# Nanobody side chains at the surface of a PadR-like regulator

The target is a PadR-like family transcriptional regulator from Pseudomonadota.

Target sequence: MSKPILTNRGEFIDALAALSRGNVIVRLDDGSDACVLDGVRLMWSFPSLISYGLIAEFNNVEGFSGARYYRLTAAGHQFAHRALAAWRARPLLERLAIRLFG

Starting nanobody, numbered sequentially: DVQLVESGGGLVQPGGSLRLSCAASGFTISDYTMGWFRQAPGKEREFIGAIFAGGGLTYYAVSEKGRFTISRDNSKNTLYLQMNSLRPEDTAVYYCAAKPRGRNSPLTPSGFAYWGQGTLVTVSS

The predicted pose of the binder on its target:
Amino acid sequence: MSKPILTNRGEFIDALAALSRGNVIVRLDDGSDACVLDGVRLMWSFPSLISYGLIAEFNNVEGFSGARYYRLTAAGHQFAHRALAAWRARPLLERLAIRLFG
Amino acid sequence: DVQLVESGGGLVQPGGSLRLSCAASGFTISDYTMGWFRQAPGKEREFIGAIFAGGGLTYYAVSEKGRFTISRDNSKNTLYLQMNSLRPEDTAVYYCAAKPRGRNSPLTPSGFAYWGQGTLVTVSS
Repeated sequence: MSKPILTNRGEFIDALAALSRGNVIVRLDDGSDACVLDGVRLMWSFPSLISYGLIAEFNNVEGFSGARYYRLTAAGHQFAHRALAAWRARPLLERLAIRLFG
Repeated sequence: DVQLVESGGGLVQPGGSLRLSCAASGFTISDYTMGWFRQAPGKEREFIGAIFAGGGLTYYAVSEKGRFTISRDNSKNTLYLQMNSLRPEDTAVYYCAAKPRGRNSPLTPSGFAYWGQGTLVTVSS
């Protein structure tokens, strides 16, 4: 299988939106491996974002020691632009159903 | 309107424990990443740890892991720092801080926008 399984499309699209606004994912290096984006823990999306090559680690010189930081790649920006446009073109009821049921 | 007020500081003997409080007003603390920092005399401000918005995931600076616990009480809109096994090196002014959501504001010291006035903790025999 050449791409990972998306387990929550609502979280994934919300993550792309936050990353496109210039937020970054912080991966905690404290044994938990928790990923946080815009103050909220990502539960499902980090493996897909990495596997699709949409985010990459960068050296955040202002970052906390022991934390790892990830931002959109060039491919990630292009993908997010198209994905967000396609998402916004969907009917409202369909978007709500996807958020409720996955 | 946003205000953070720390309390609970004071003199404590080495090996003792102390719980600091940070009362927040003007915003709901569960919507913000809240952090604790300290500044010892003649030193730069040091990050202790944070509690993230929503589910309350915590993160601690490696040097402080195991001795300090961050928690919050959303019904009182109050952040806490439980400090155990205190040492003279823990003597500092302790600050709480809040990091807003929805802006490009990474989890770094510069990302915390609102700060309290601080509470002094002195660890001495």

All structures and binding effects here are computed rather than measured, and may be mistaken.

## The CDR2 side chains around target Leu28

If the nanobody mutation Tyr59Ser is tested, it should come out behind the starting design. In CDR2, Tyr59 lies against target Leu28 and Asp30 and hydrogen-bonds to the backbone of target Ser65. The mutant cannot be placed reliably on the target. Serine keeps a hydroxyl, but is probably too short to reach these partners.

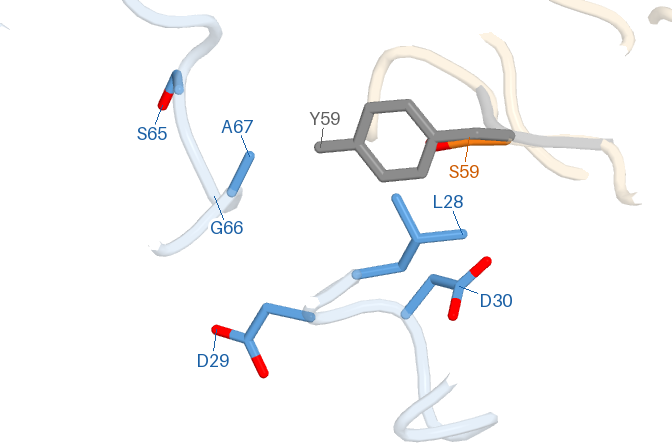
Tyr59Ser laid onto the earlier pose, with the old side chain gray, the new one orange, and target residues including Leu28, Asp30 and Ser65 blue. Dashes in these pictures mark polar contacts in a single prediction; the text counts only contacts that most of the models share.

The bottom line on Leu57Asn is poorer predicted binding. Leu57, also in CDR2, touches target Leu28, while the mutant has no dependable binding geometry. Asparagine is similar in size, so its polar amide is the likely mismatch. The starting sequence remains the working design.

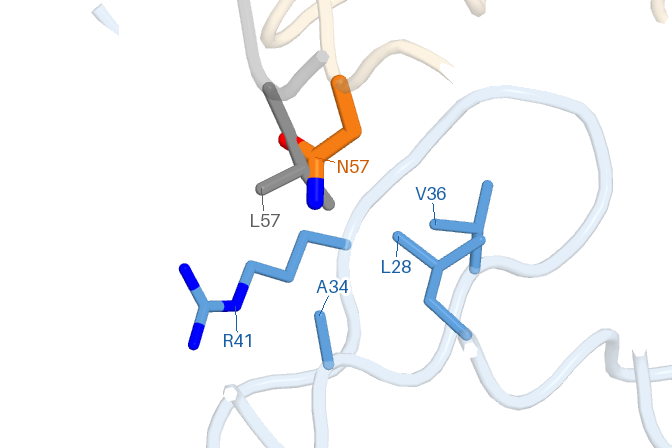
Leu57Asn beside target Leu28, Ala34, Val36 and Arg41.

## The CDR3 loop, from target Phe64 to Asp38

Here Pro109Arg raises predicted binding and joins the working design. Proline rests on target Phe64, whereas arginine only grazes target Glu62 and Phe64. Elsewhere, binder Phe52 gains contact with target Gly39. A positive charge near the glutamate may help, but these light contacts do not clearly explain the gain.

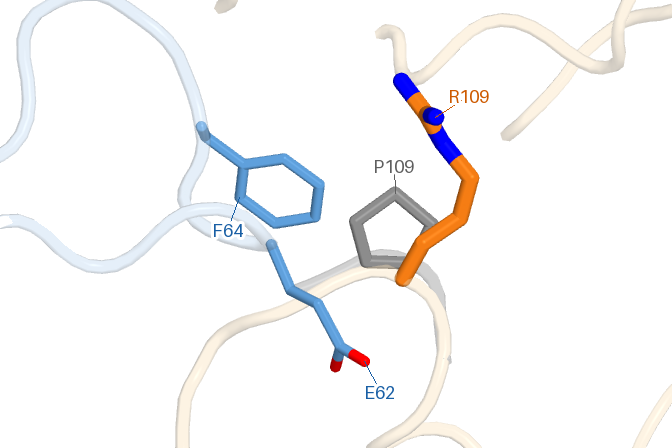
Pro109Arg beside target Glu62 and Phe64.

If tested, Leu107Ile should fall far behind the working design. Leu107 nestles against target Val26 and Phe64, and its backbone hydrogen-bonds to target Tyr69. No convincing complex emerges with isoleucine. The two residues are isomers, which suggests that branching next to the backbone fits this site badly.

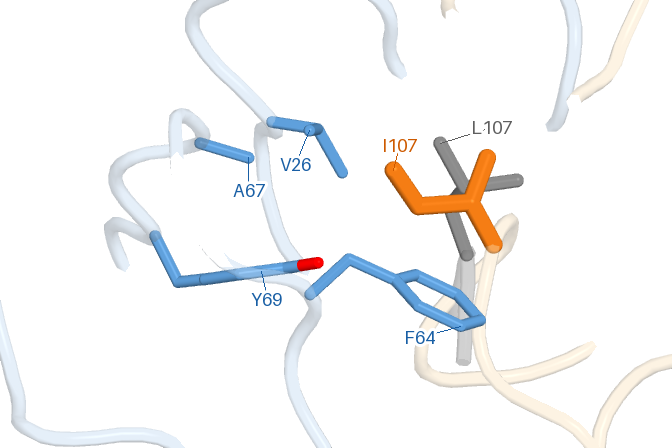
Leu107Ile among target Val26, Phe64, Ala67 and Tyr69.

For Gly102Asp, the verdict is much poorer predicted binding. The backbone of Gly102 hydrogen-bonds to target Asp38, and the mutant's placement is uncertain. Aspartate probably brings like charges together, and may also restrict a turn that needs glycine's flexibility.

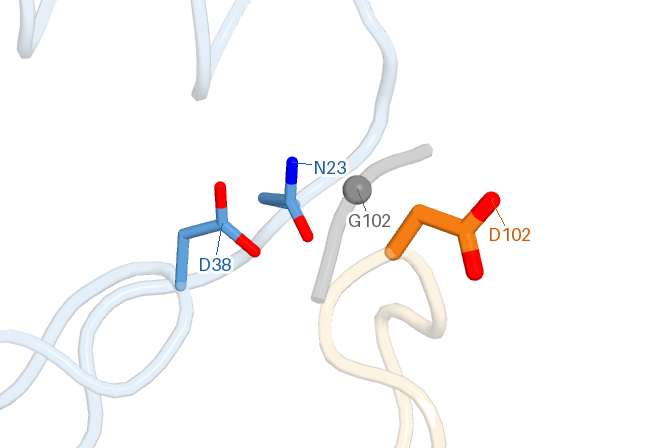
Gly102Asp near target Asn23 and Asp38.

Pro106Gln raises predicted binding greatly and is carried forward with Arg109. Glutamine preserves proline's contact with target Val24 and adds a hydrogen bond to target Asn60. The loop's backbone also gains hydrogen bonds, from binder Gly102 to target Arg21 and from binder Asn104 to target Arg21 and Asn23. Removing the rigid proline ring may let this whole stretch settle against the target.

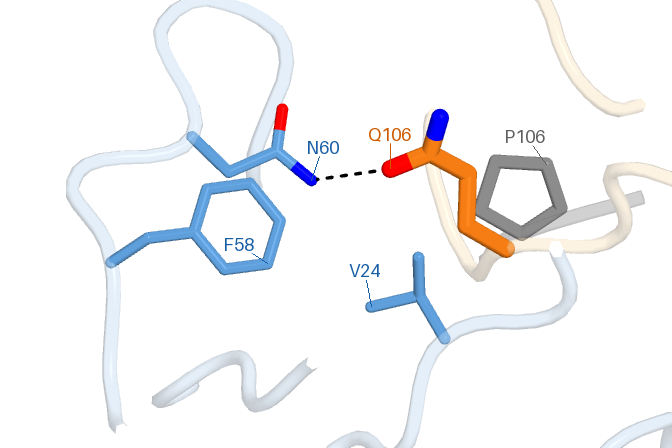
Pro106Gln with target Val24, Phe58 and Asn60.

## The hydrophobic patch on the target's strands

In a test, Phe52Arg should trail the working design by a wide margin. The CDR2 phenylalanine covers target Leu28 and Val36, while the arginine mutant finds no trustworthy fit. Trading an aromatic ring for a charge against these nonpolar side chains is probably costly.

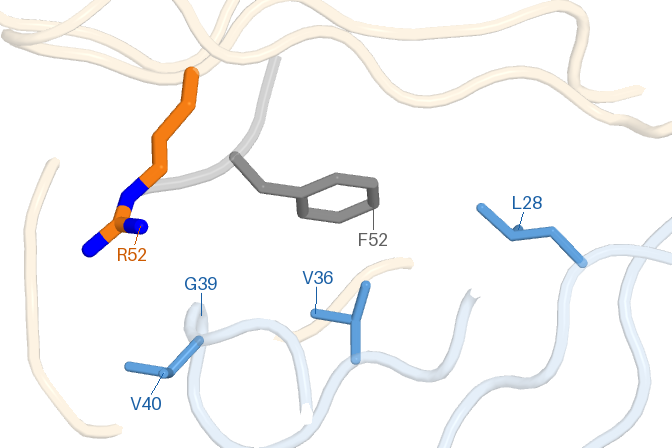
Phe52Arg facing target Leu28, Val36, Gly39 and Val40.

The upshot of Leu107Phe is essentially unchanged predicted binding, so leucine stays. At this CDR3 position, phenylalanine keeps the contacts with target Val26 and Phe64 and the backbone hydrogen bond to target Tyr69, and also reaches target Leu28. Binder Ser105 gains packing against target Asn23. The site seems to accept a larger nonpolar group without rewarding it.

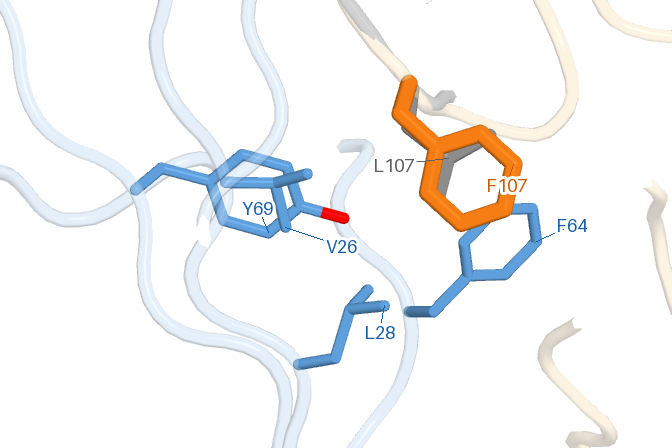
Leu107Phe among target Val26, Leu28, Phe64 and Tyr69.

## Hydrogen bonds to the target's backbone

Here Ser105Tyr lowers predicted binding. In CDR3, Ser105 touches target Asp38 and uses its backbone to hydrogen-bond with target Asn23 and Val24. Tyrosine holds no lasting contact. Although binder Arg103 now meets target Gly22, the backbone bonds gained with Gln106 disappear, suggesting that the bulky ring displaces the loop.

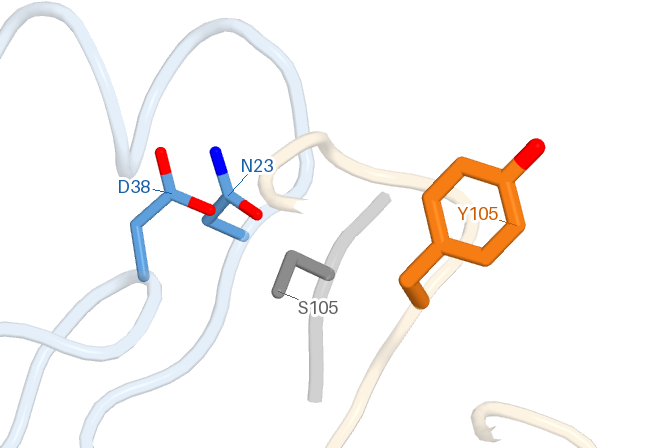
Ser105Tyr near target Asn23 and Asp38.

If Tyr59Leu is tested, it should rank below the working design. Leucine keeps this CDR2 position against target Leu28 and adds target Gly66, but gives up the contact with target Asp30 and the bond to the target's Ser65 backbone. Binder Val62 engages that serine instead, while binder Gly102 loses its bond to target Arg21. With serine also falling short, the position appears to need both tyrosine's ring and its far-reaching hydroxyl.

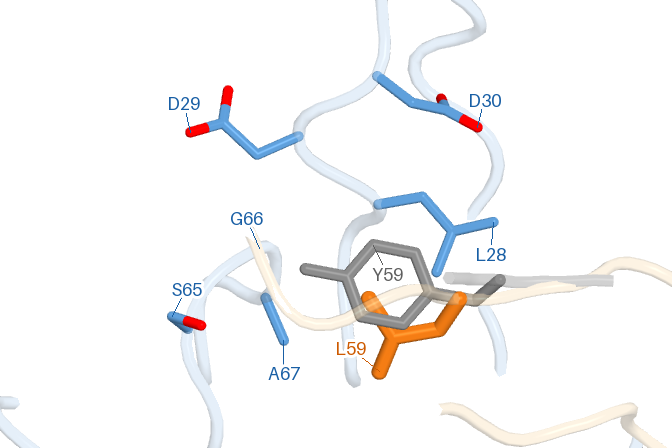
Tyr59Leu with target Leu28, Asp30, Ser65 and Gly66.

## CDR3 and the acidic target residues Glu62 and Asp38

The bottom line on Ser110Ile is far weaker predicted binding. Serine hydrogen-bonds to target Glu62, whereas isoleucine merely leans on it. A nonpolar group probably shields the carboxylate from water without offering a replacement partner.

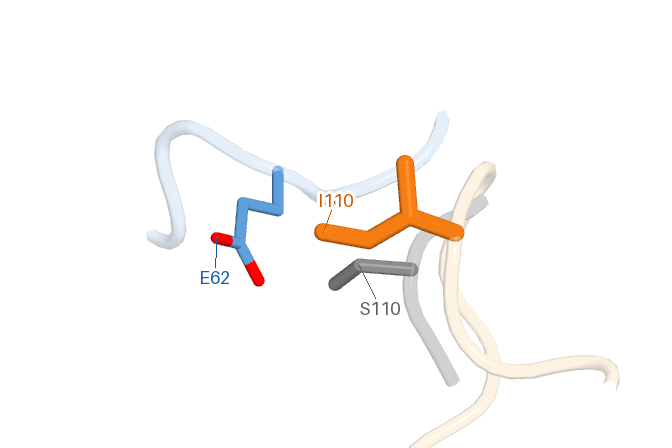
Ser110Ile beside target Glu62.

Thr108Tyr sharply lowers modelled binding. Threonine sits against target Glu62, but tyrosine turns to target Val26 and Phe64, the partners of binder Leu107. That leucine now touches target Glu62, binder Tyr59 reaches target Phe64, and the backbone bonds gained with Gln106 are lost. The ring seems to win its contacts by rearranging the loop.

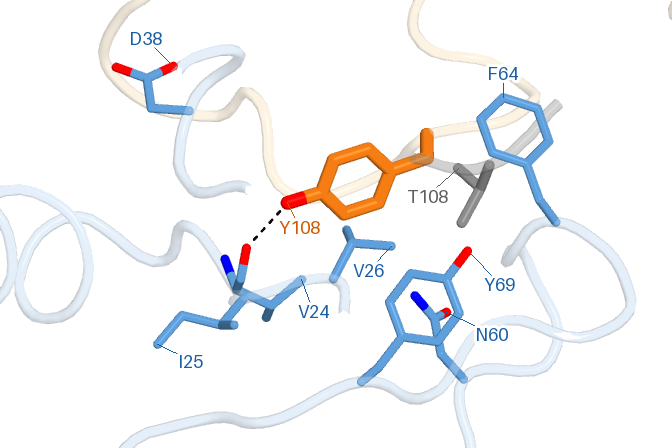
Thr108Tyr amid target residues including Val26, Phe64 and Tyr69.

Put to the test, Arg101Lys should finish behind the working design. Arginine makes both a salt bridge with target Asp38 and a hydrogen bond to its backbone. Lysine only rests against that residue, and a new bond from binder Tyr59 to the backbone of target Gly66 does not compensate. Arginine's reach and multiple hydrogen-bond donors apparently matter beyond its charge.

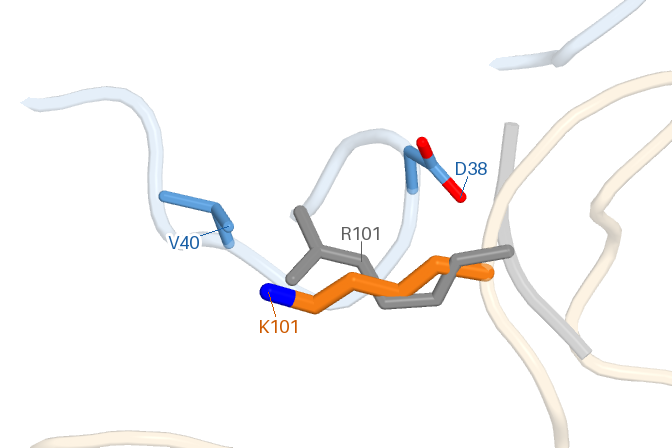
Arg101Lys beside target Asp38 and Val40.

For Lys99Ile, the result is improved predicted binding, and the mutation joins Gln106 and Arg109 in the working design. Neither residue, at the base of CDR3, touches the target consistently. Binder Ser105 gains a hydrogen bond to target Asn23 while losing its packing against target Asp38, and binder Thr108 meets target Tyr69. The benefit is presumably indirect, perhaps through the shape of the loop.

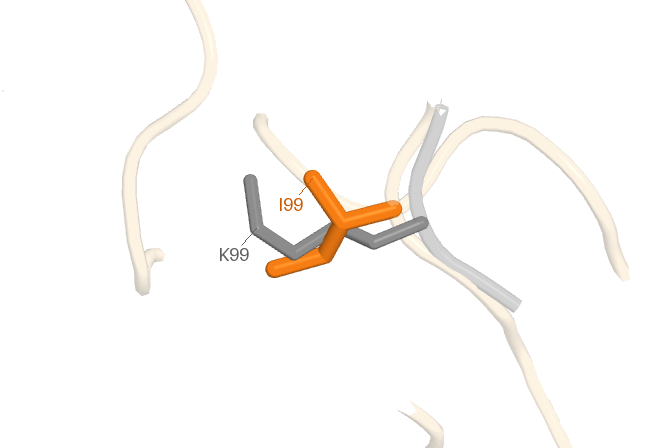
Lys99Ile, with no target residue close enough to be drawn.

Here Ser110Asn keeps predicted binding about steady, and serine is retained. Asparagine preserves the hydrogen bond to target Glu62 and adds some packing against it. Set beside the isoleucine mutant, this suggests that hydrogen bonding matters more than small size.

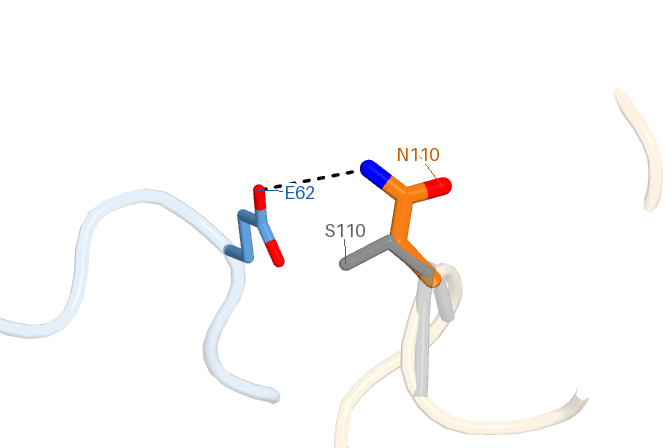
Ser110Asn beside target Glu62.

## The surface around target Val26 and Tyr69

If Leu107Tyr is tested, it should come out far behind the working design. Tyrosine keeps target Val26 and the backbone bond to target Tyr69, but leaves target Phe64. It lies instead against the target's Val36 and Tyr69 and hydrogen-bonds to the backbone of target Asp38 and Gly39. Despite some gains elsewhere, binder Gln106, Thr108 and Leu57 lose their links to target Asn60, Tyr69 and Arg41, respectively. Since phenylalanine is tolerated, the hydroxyl probably draws the ring into a disruptive position.

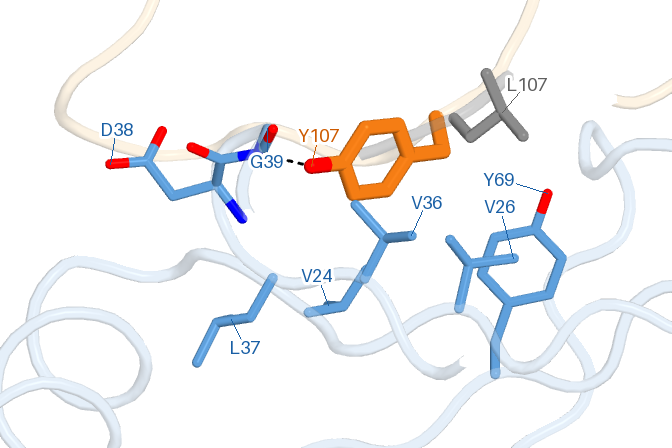
Leu107Tyr among target Val26, Val36, Asp38, Gly39 and Tyr69.

## The interface as a whole

The best design overall combines Lys99Ile, Pro106Gln and Pro109Arg. It is predicted to bind far better than the starting nanobody, and its interface is modelled with confidence.

Final nanobody: DVQLVESGGGLVQPGGSLRLSCAASGFTISDYTMGWFRQAPGKEREFIGAIFAGGGLTYYAVSEKGRFTISRDNSKNTLYLQMNSLRPEDTAVYYCAAIPRGRNSQLTRSGFAYWGQGTLVTVSS

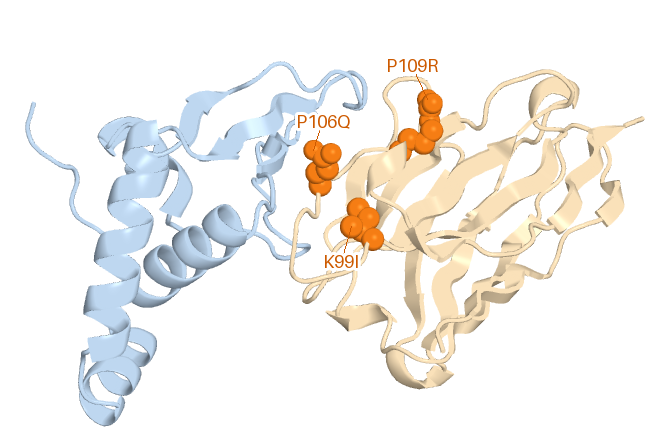
The final complex, with the target pale blue, the binder pale orange and side chains that differ from the start as orange spheres.

The predictions favor a binder that covers the target's Val26, Leu28, Val36 and Phe64 with nonpolar surface. On the nanobody, that means Phe52, Leu57, a tyrosine at 59 that also reaches the target backbone, and leucine or phenylalanine at 107.

Around this patch, they favor well-matched polar partners: binder Arg101 for target Asp38, binder Gln106 for target Asn60, and serine or asparagine at binder position 110 for target Glu62. The nanobody's compact Gly102, Ser105 and Thr108 appear to let CDR3 lay its backbone along the target, while its Ile99 and Arg109 help for less certain reasons.

The changes to avoid in the binder, on these predictions, are charge or polarity at 52 and 57, shorter side chains at 59 and 101, an acid at 102, bulky rings at 105 and 108, isoleucine or tyrosine at 107, and a nonpolar group at 110. New contacts seem to help most when the loop's existing hydrogen bonds survive.